# Editing a minibinder against human Hikeshi

Target, Protein Hikeshi (HIKESHI): MFGCLVAGRLVQTAAQQVAEDKFVFDLPDYESINHVVVFMLGTIPFPEGMGGSVYFSYPDSNGMPVWQLLGFVTNGKPSAIFKISGLKSGEGSQHPFGAMNIVRTPSVAQIGISVELLDSMAQQTPVGNAAVSSVDSFTQFTQKMLDNFYNFASSFAVSQAQMTPSPSEMFIPANVVLKWYENFQRRLAQNPLFW

Starting binder: TPYAKAMLLRWRAILYRQRGDLEKAIEKLEEALRLNPKDPYAYLTLGKIYKRKGELEKAKEAFERAIEINPDSPLAWYRLARLYEEEGDTEEALKELEEAYELAPENEEIKKELERLEK

Modelled complex:
């Protein structure tokens, strides 16, 4: 039905269903999260004329939930990347998750998905520019990955004067690619933000 | 799969209910329940439809069936409590509200209704 992905964490595919038309994912340690991906698993499409409104909820200074509309997923746009890092002082949105069966822990945020009419969704305005294009985010991630690789590999380069009479050529030890890969994986797992 | 088809029928029933076509909504829910007899959300939807039609005994039966399938849902207990309250059975309404409160103690609406009825 739905999935929720945070960089450096296991993908969640078992949303808690809290009403006939509402689903929730828990996000522990939410202050370390900058982006979340919400997507449809592709096995159960929305009925024609319906889609999903995606909300983010976090506890305010009094421990009360603040709900914010992030954006939408539809059969035509079945996945979206949302930026949540700037929402700590955000405005609350009107939301349908009032008296629903939502388990709350003070340090845990939630992603809520409400199945709604597309016409009703068209009347809603997401907070800020929370939506991030998956193409743009992938391109930005790829660019940062390439920059990181180049800078790491360059730090092990030796001059041609040390290796050959042609000093305009640079050489990289064969194991640098493996070292880079291991370091990149470790940094991504520790801090999804370094990209 | 039959469970996926049952879920789509339940979504169609919700759409019919929102449009006010309660008879088509019931038809789709009954079809969904033939495919998945243990769908608590189909029974919750049925209960809401029967309440809207004024068929309160059928509404209670549907909410009770939802509770039998998933007793950990505070929503089903809360809705059943509201039906007992509307019938003037405050004692039974309190019993059902206490179950809902035990399942969702941070829910302010349930707390407020408990406090109101205990007076």
């Amino acid at each position: 039905m739905f999935g929720c992905l945070v960089a450096g964490r296991l993908v969640q595919t078992a949303a808690q269903q809290v009403a006939e038309d509402k689903f929730v994912f828990d996000l522990p340690d939410y202050e370390s999260i900058n982006h979340v991906v919400v997507f449809m698993l592709g096995t159960i499409p929305f009925p024609e004329g319906m889609g999903g409104s995606v909300y983010f909820s976090y506890p305010d200074s009094n421990g009360m939930p603040v709900w914010q509309l992030l954006g939408f997923v539809t059969n035509g746009k079945p996945s979206a990347i949302f930026k949540i890092s700037g929402l700590k002082s955000g405005e609350g949105s009107q939301h349908p998750f009032g008296a629903m069966n939502i388990v709350r822990t003070p340090s845990v945020a939630q992603i809520g998905i409400s199945v709604e009419l597309l016409d009703s969704m068209a009347q809603q305005t997401p907070v800020g520019n929370a939506a991030v294009s998956s193409v743009d985010s992938f391109t930005q991630f790829t660019q940062k990955m390439l920059d990181n690789f180049y800078n790491f590999a360059s730090s092990f380069a030796v001059s041609q004067a040390q290796m050959t009479p042609s000093p305009s050529e640079m050489f990289i030890p064969a194991n640098v690619v493996l070292k880079w890969y291991e370091n990149f994986q470790r940094r991504l797992a520790q801090n999804p933000l370094f990209w | 799969t039959p469970y996926a088809k049952a879920m789509l029928l339940r979504w169609r029933a919700i759409l019919y209910r929102q449009r006010g076509d309660l008879e088509k909504a019931i038809e789709k829910l009954e079809e969904a329940l033939r495919l998945n007899p243990k769908d608590p959300y189909a029974y919750l939807t049925l209960g809401k439809i029967y309440k809207r039609k004024g068929e309160l005994e059928k509404a209670k039966e549907a909410f009770e069936r939802a509770i039998e399938i998933n007793p950990d849902s505070p929503l089903a207990w809360y809705r059943l409590a509201r039906l007992y309250e509307e019938e003037g059975d405050t004692e039974e309404a309190l019993k059902e509200l206490e179950e809902a409160y035990e399942l969702a103690p941070e829910n302010e609406e349930i707390k407020k209704e408990l406090e109101r009825l205990e007076k």

Nothing here was measured; every structure and outcome is a prediction.

## Helix 1 and its neighbours

Step 1 changed binder helix 1, with R to P at position 17 and Q to F at position 18. Neither original residue had assignable contacts, since the starting binder could not be placed reliably on the target. The variant scored just as poorly. It also lacked a dependable placement, so the start remained the baseline, the design on which the next edits were made.

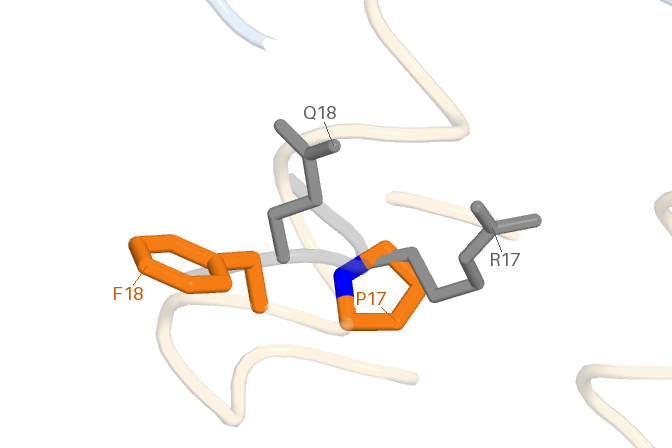
R to P at position 17 and Q to F at position 18, with the old binder overlaid on the new pose; old side chains are gray, new ones orange, and target residues, when near enough to draw, blue. Only one of the repeated predictions is pictured each time, with dashes for its possible hydrogen bonds; the text counts only contacts that most of the models share.

Step 2 tried Q to K at position 18 and, in helix 3, T to S at position 45, again with no prior contacts to compare. A large predicted gain made this the baseline. Binder K18 lay against target M50 and L117, while binder S45 grazed target E20. Lysine's long hydrocarbon stem may have covered the nonpolar pair while leaving its charge in water, though neither edit was tested alone.

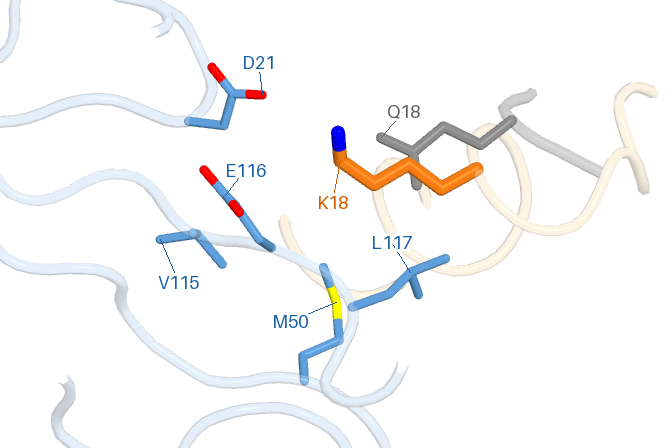
Q to K at position 18, near target D21, M50 and L117.

## Around target A19, M50 and A99

Step 3 combined Y to L at position 41, L to W at position 75, E to H at position 106 and E to V at position 109. Binder Y41 had hydrogen-bonded to the target's Q17 backbone and rested on Q17, A19 and E20. Binder L75, in helix 5, had met target A19 and M100, and binder E106 had brushed target R104. Binder E109 had touched target G98 and hydrogen-bonded to the A99 backbone.

The modelled interface deteriorated sharply, and the baseline stayed. No reliable placement survived. Lost hydrogen bonds or crowding by tryptophan could have been responsible.

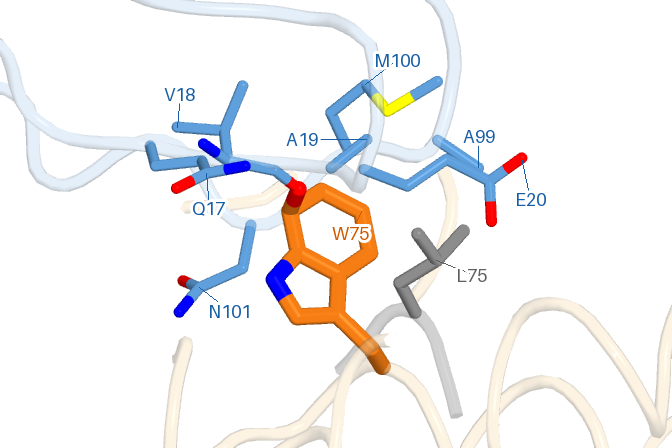
L to W at position 75, near target A19, E20 and M100.

Step 4 made L to Y at position 15, K to V at position 18, R to K at position 19, P to N at position 74 and Y to W at position 78. In that order, the old residues had touched the target at M50, at M50 and L117, faintly at G49 and L117, at N101, and at A99.

This variant scored below the baseline and was dropped. Binder K19 formed a salt bridge with target D119, and binder N74 a hydrogen bond to the target's A99 backbone. However, binder V18 reached only target L117, and binder R79 lost its salt bridge to target E20. Such losses may have outweighed the additions.

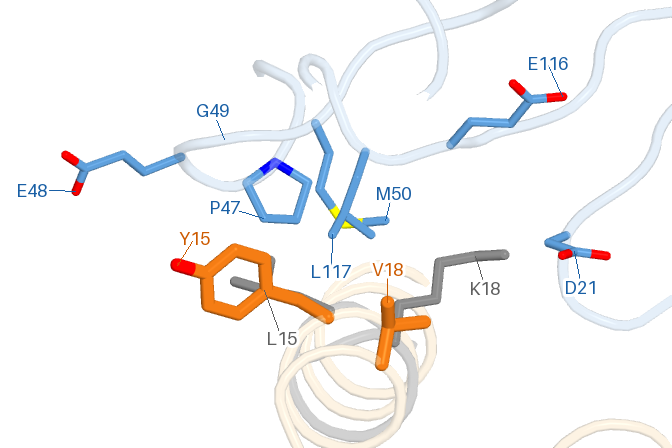
L to Y at position 15 and K to V at position 18, near target P47, M50 and L117.

Step 5 stayed within helix 5: L to M at position 75 and Y to W at position 78. The leucine had contacted target A19 and M100, and the tyrosine target A99. The result was a large predicted loss, leaving the baseline in place. The binder could no longer be positioned with confidence. Because binder W78 had still allowed a placement in step 4, suspicion fell more on replacing the branched leucine, without proving it responsible.

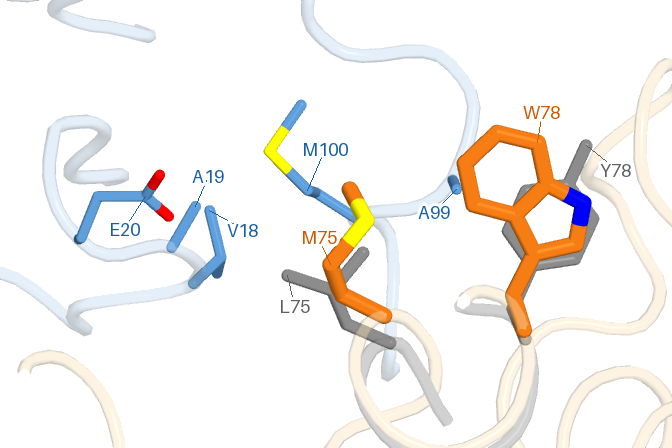
L to M at position 75 and Y to W at position 78, near target A19, A99 and M100.

Step 6 introduced K to R at position 51, P to Y at position 74 and A to S at position 104. Only the proline had held a steady contact, with target N101. The set was predicted to be harmless but no help, and was not kept. Binder Y74 hydrogen-bonded to the target backbone from A99 to N101, and binder S104 to target N101. Bonds to a loop may merely replace those it makes with water.

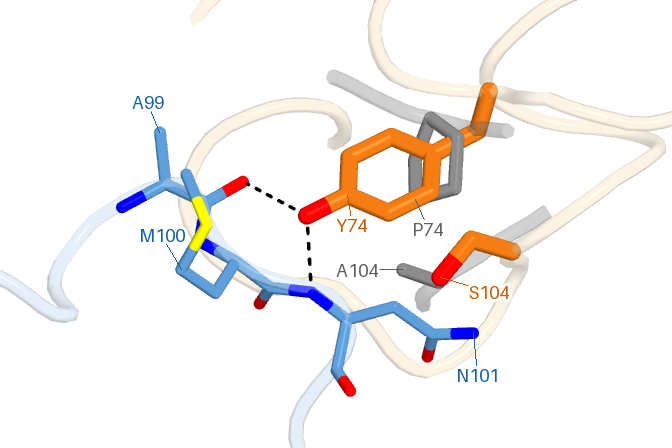
P to Y at position 74 and A to S at position 104, with target A99, M100 and N101.

## The target's I44 loop and the periphery

Step 7 brought A to V at position 4, K to R at position 5, L to M at position 8, R to M at position 10 and S to N at position 45. Binder A4 and L8 had leaned on target I44, while binder K5 had no steady partner. Binder R10 and S45 had skimmed target Q17 and E20, respectively.

The modelled interface improved, and all these edits entered the baseline. The valine still met target I44, binder M8 only grazed it, and binder M10 and N45 brushed target E20. Elsewhere, binder M7, W11 and Y41 gained contacts with target F23, I44 and V18, respectively, while binder R12 and I14 left target P47 and M50. A subtle reseating on the nonpolar surface seemed plausible, with no single edit earning the credit.

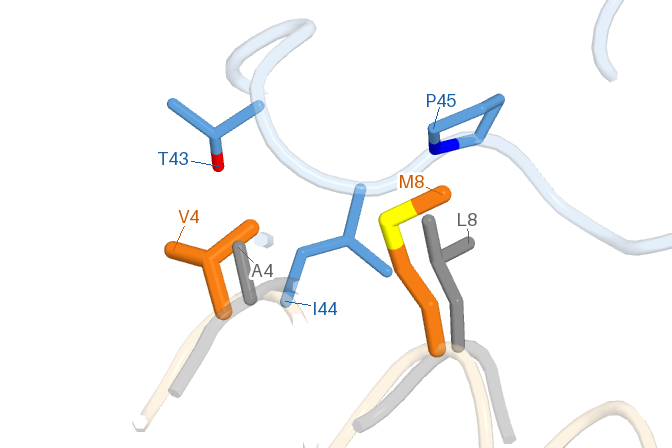
A to V at position 4 and L to M at position 8, with target T43, I44 and P45.

Step 8 altered charges through E to K at position 98, E to K at position 99 and A to D at position 104. Only the alanine had reached the target, lightly, at N101. The variant scored about level with the baseline, which was retained. None of the new side chains engaged the target steadily, probably explaining the indifference.

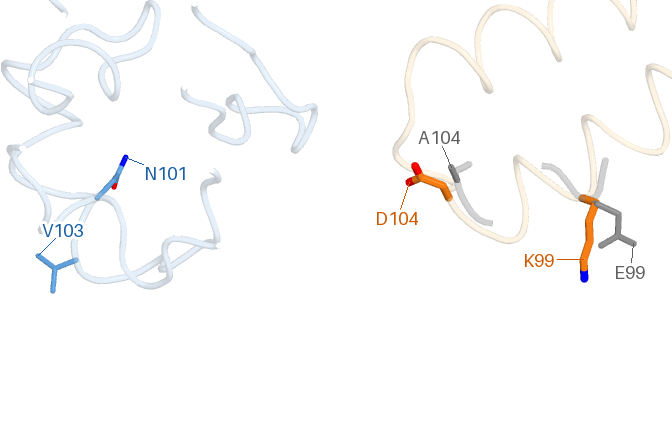
A to D at position 104 and E to K at position 99, with target N101 and V103.

Step 9 tested Y to R at position 3, K to Y at position 38 and E to K at position 55. Binder Y3 had just reached target M1; the other two sat in loops without lasting target contacts. The combination was predicted to be harmful and was discarded. The new residues found no stable partners, but binder V4 and M7 lost target I44 and F23. Those contacts had also vanished harmlessly in step 8, so they offered little explanation.

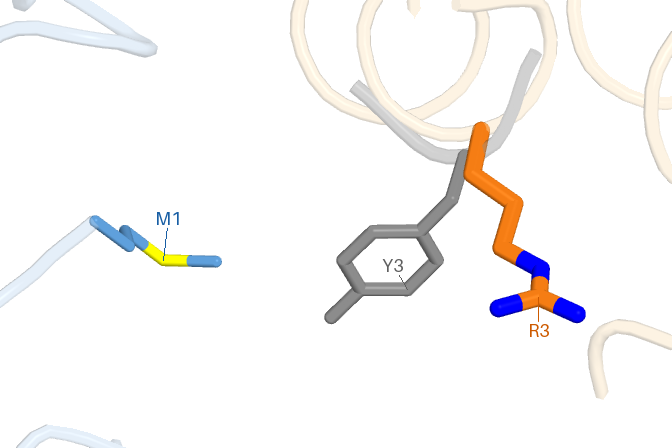
Y to R at position 3, beside target M1.

Step 10 repeated Y to R at position 3, now with E to M at position 87 and E to A at position 96. The tyrosine had brushed target M1, and neither glutamate had a regular target partner. This version scored above the baseline and replaced it. The edited residues made no steady target contacts, although binder N45 settled against target E20. The contacts left the gain largely unexplained.

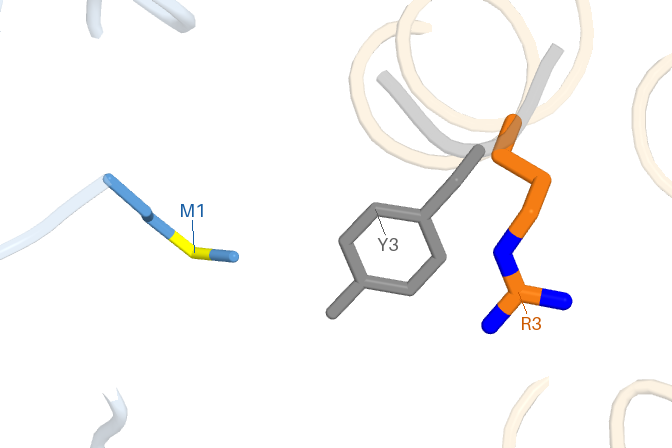
Target M1 and the edit Y to R at position 3.

## Target E20, M50 and the binder's outer surface

Step 11 made L to E at position 15, K to Y at position 48 and R to K at position 79. Binder L15 had covered target M50, and binder K48 and R79 had each formed a salt bridge with target E20. A steep predicted loss followed, and the baseline stood. No trustworthy pose remained. Putting a charge beside methionine while disturbing the positive partners of target E20 was a likely cause.

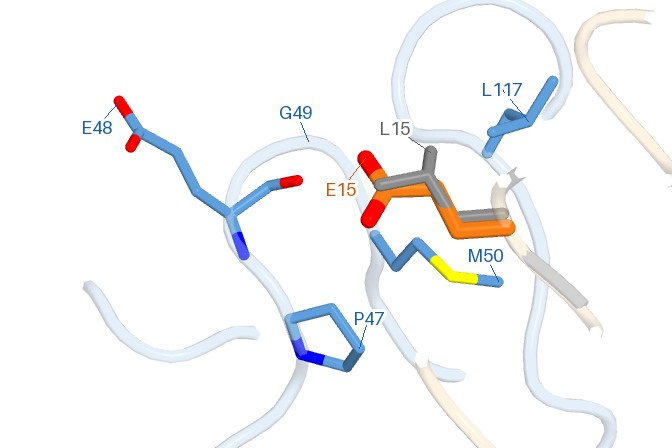
L to E at position 15, near target P47, M50 and L117.

Step 12 paired E to K at position 55 with two reversions, M to E at position 87 and A to E at position 96. None of the outgoing residues had consistently touched the target. The design scored slightly below the baseline and was set aside. The replacements were equally uninvolved, so contacts did not account for the dip.

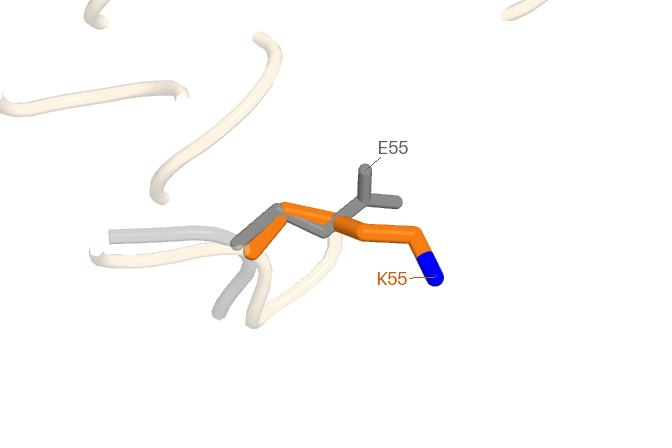
E to K at position 55, with no target residue close enough to draw.

Step 13 tried K to L at position 53 and E to D at position 55, both previously without stable target contacts. The prediction was essentially unchanged, and the edits were not adopted. Neither new residue engaged the target, which probably made them tolerable, although binder N107 lost contact with target A99.

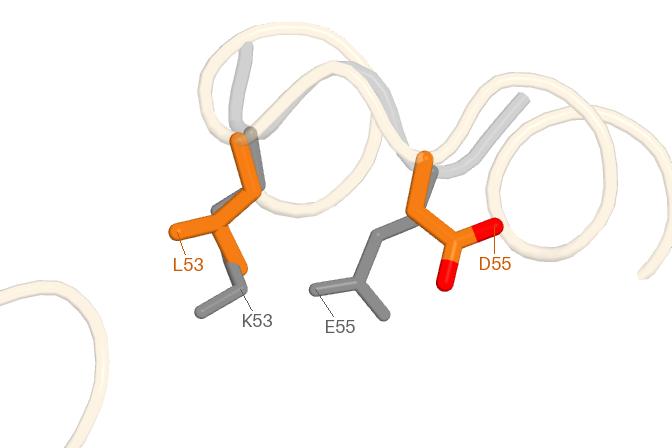
K to L at position 53 and E to D at position 55, with no target residue in drawing range.

## The surfaces facing binder W11 and Y41

Step 14 combined W to L at position 11, Y to P at position 41 and E to F at position 109. The tryptophan had nestled among target M1, F2, F23, I44 through P47, and V115. The tyrosine had lain along target Q17 through E20, hydrogen-bonding to the Q17 backbone, and the glutamate had touched target G98.

The modelled interface deteriorated, so the baseline held. The leucine reached only target M1 and P47, the proline touched target Q17 and E20 without the hydrogen bond, and the phenylalanine met target A99. The smaller residues at positions 11 and 41 probably left too much target surface uncovered.

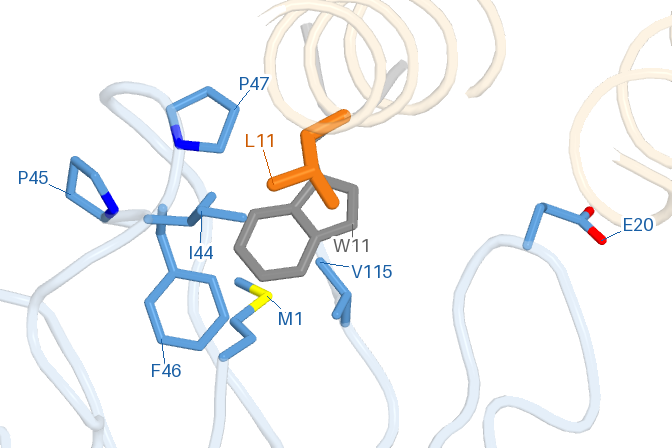
W to L at position 11, near target M1, I44, F46, P47 and V115.

## The whole interface

The best design came from step 10 and carried edits from steps 2, 7 and 10. It scored far above the start, with a moderately confident predicted interface.

Final binder: TPRVRAMMLMWRAILYRKRGDLEKAIEKLEEALRLNPKDPYAYLNLGKIYKRKGELEKAKEAFERAIEINPDSPLAWYRLARLYEEMGDTEEALKALEEAYELAPENEEIKKELERLEK

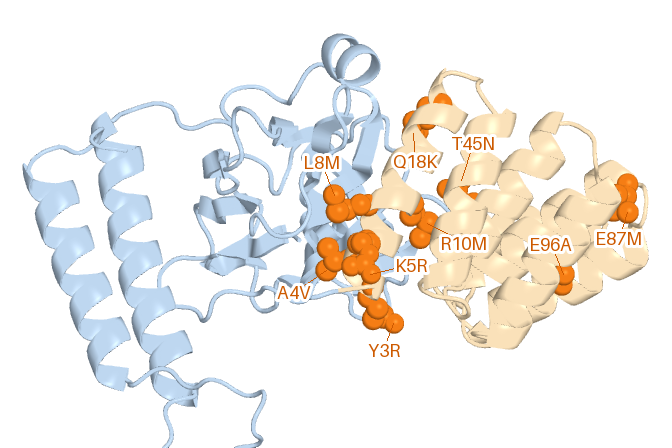
The final complex, with the target pale blue, the binder pale orange and side chains that differ from the start as orange spheres.

The predictions favored a nonpolar face on binder helix 1: a large aromatic at position 11 for the patch around target F23 and F46, hydrophobic residues at 4, 7 and 8 against target I44, leucine at 15 against target M50, and long-stemmed lysine at 18 against target L117. They also favored positive binder residues at 17, 48 and 79 around target E20, a hydrogen-bonding tyrosine at 41, and leucine at 75 over target A19. Binder Y78, N107, E109 and I110 lined target G98 and A99.

Because edits came in groups, these preferences remained inferences. The predictions argued against shrinking binder W11 or Y41, charging position 15, replacing binder L75 or removing the partners of target E20, and gave no clear reward for extra hydrogen bonds around target N101.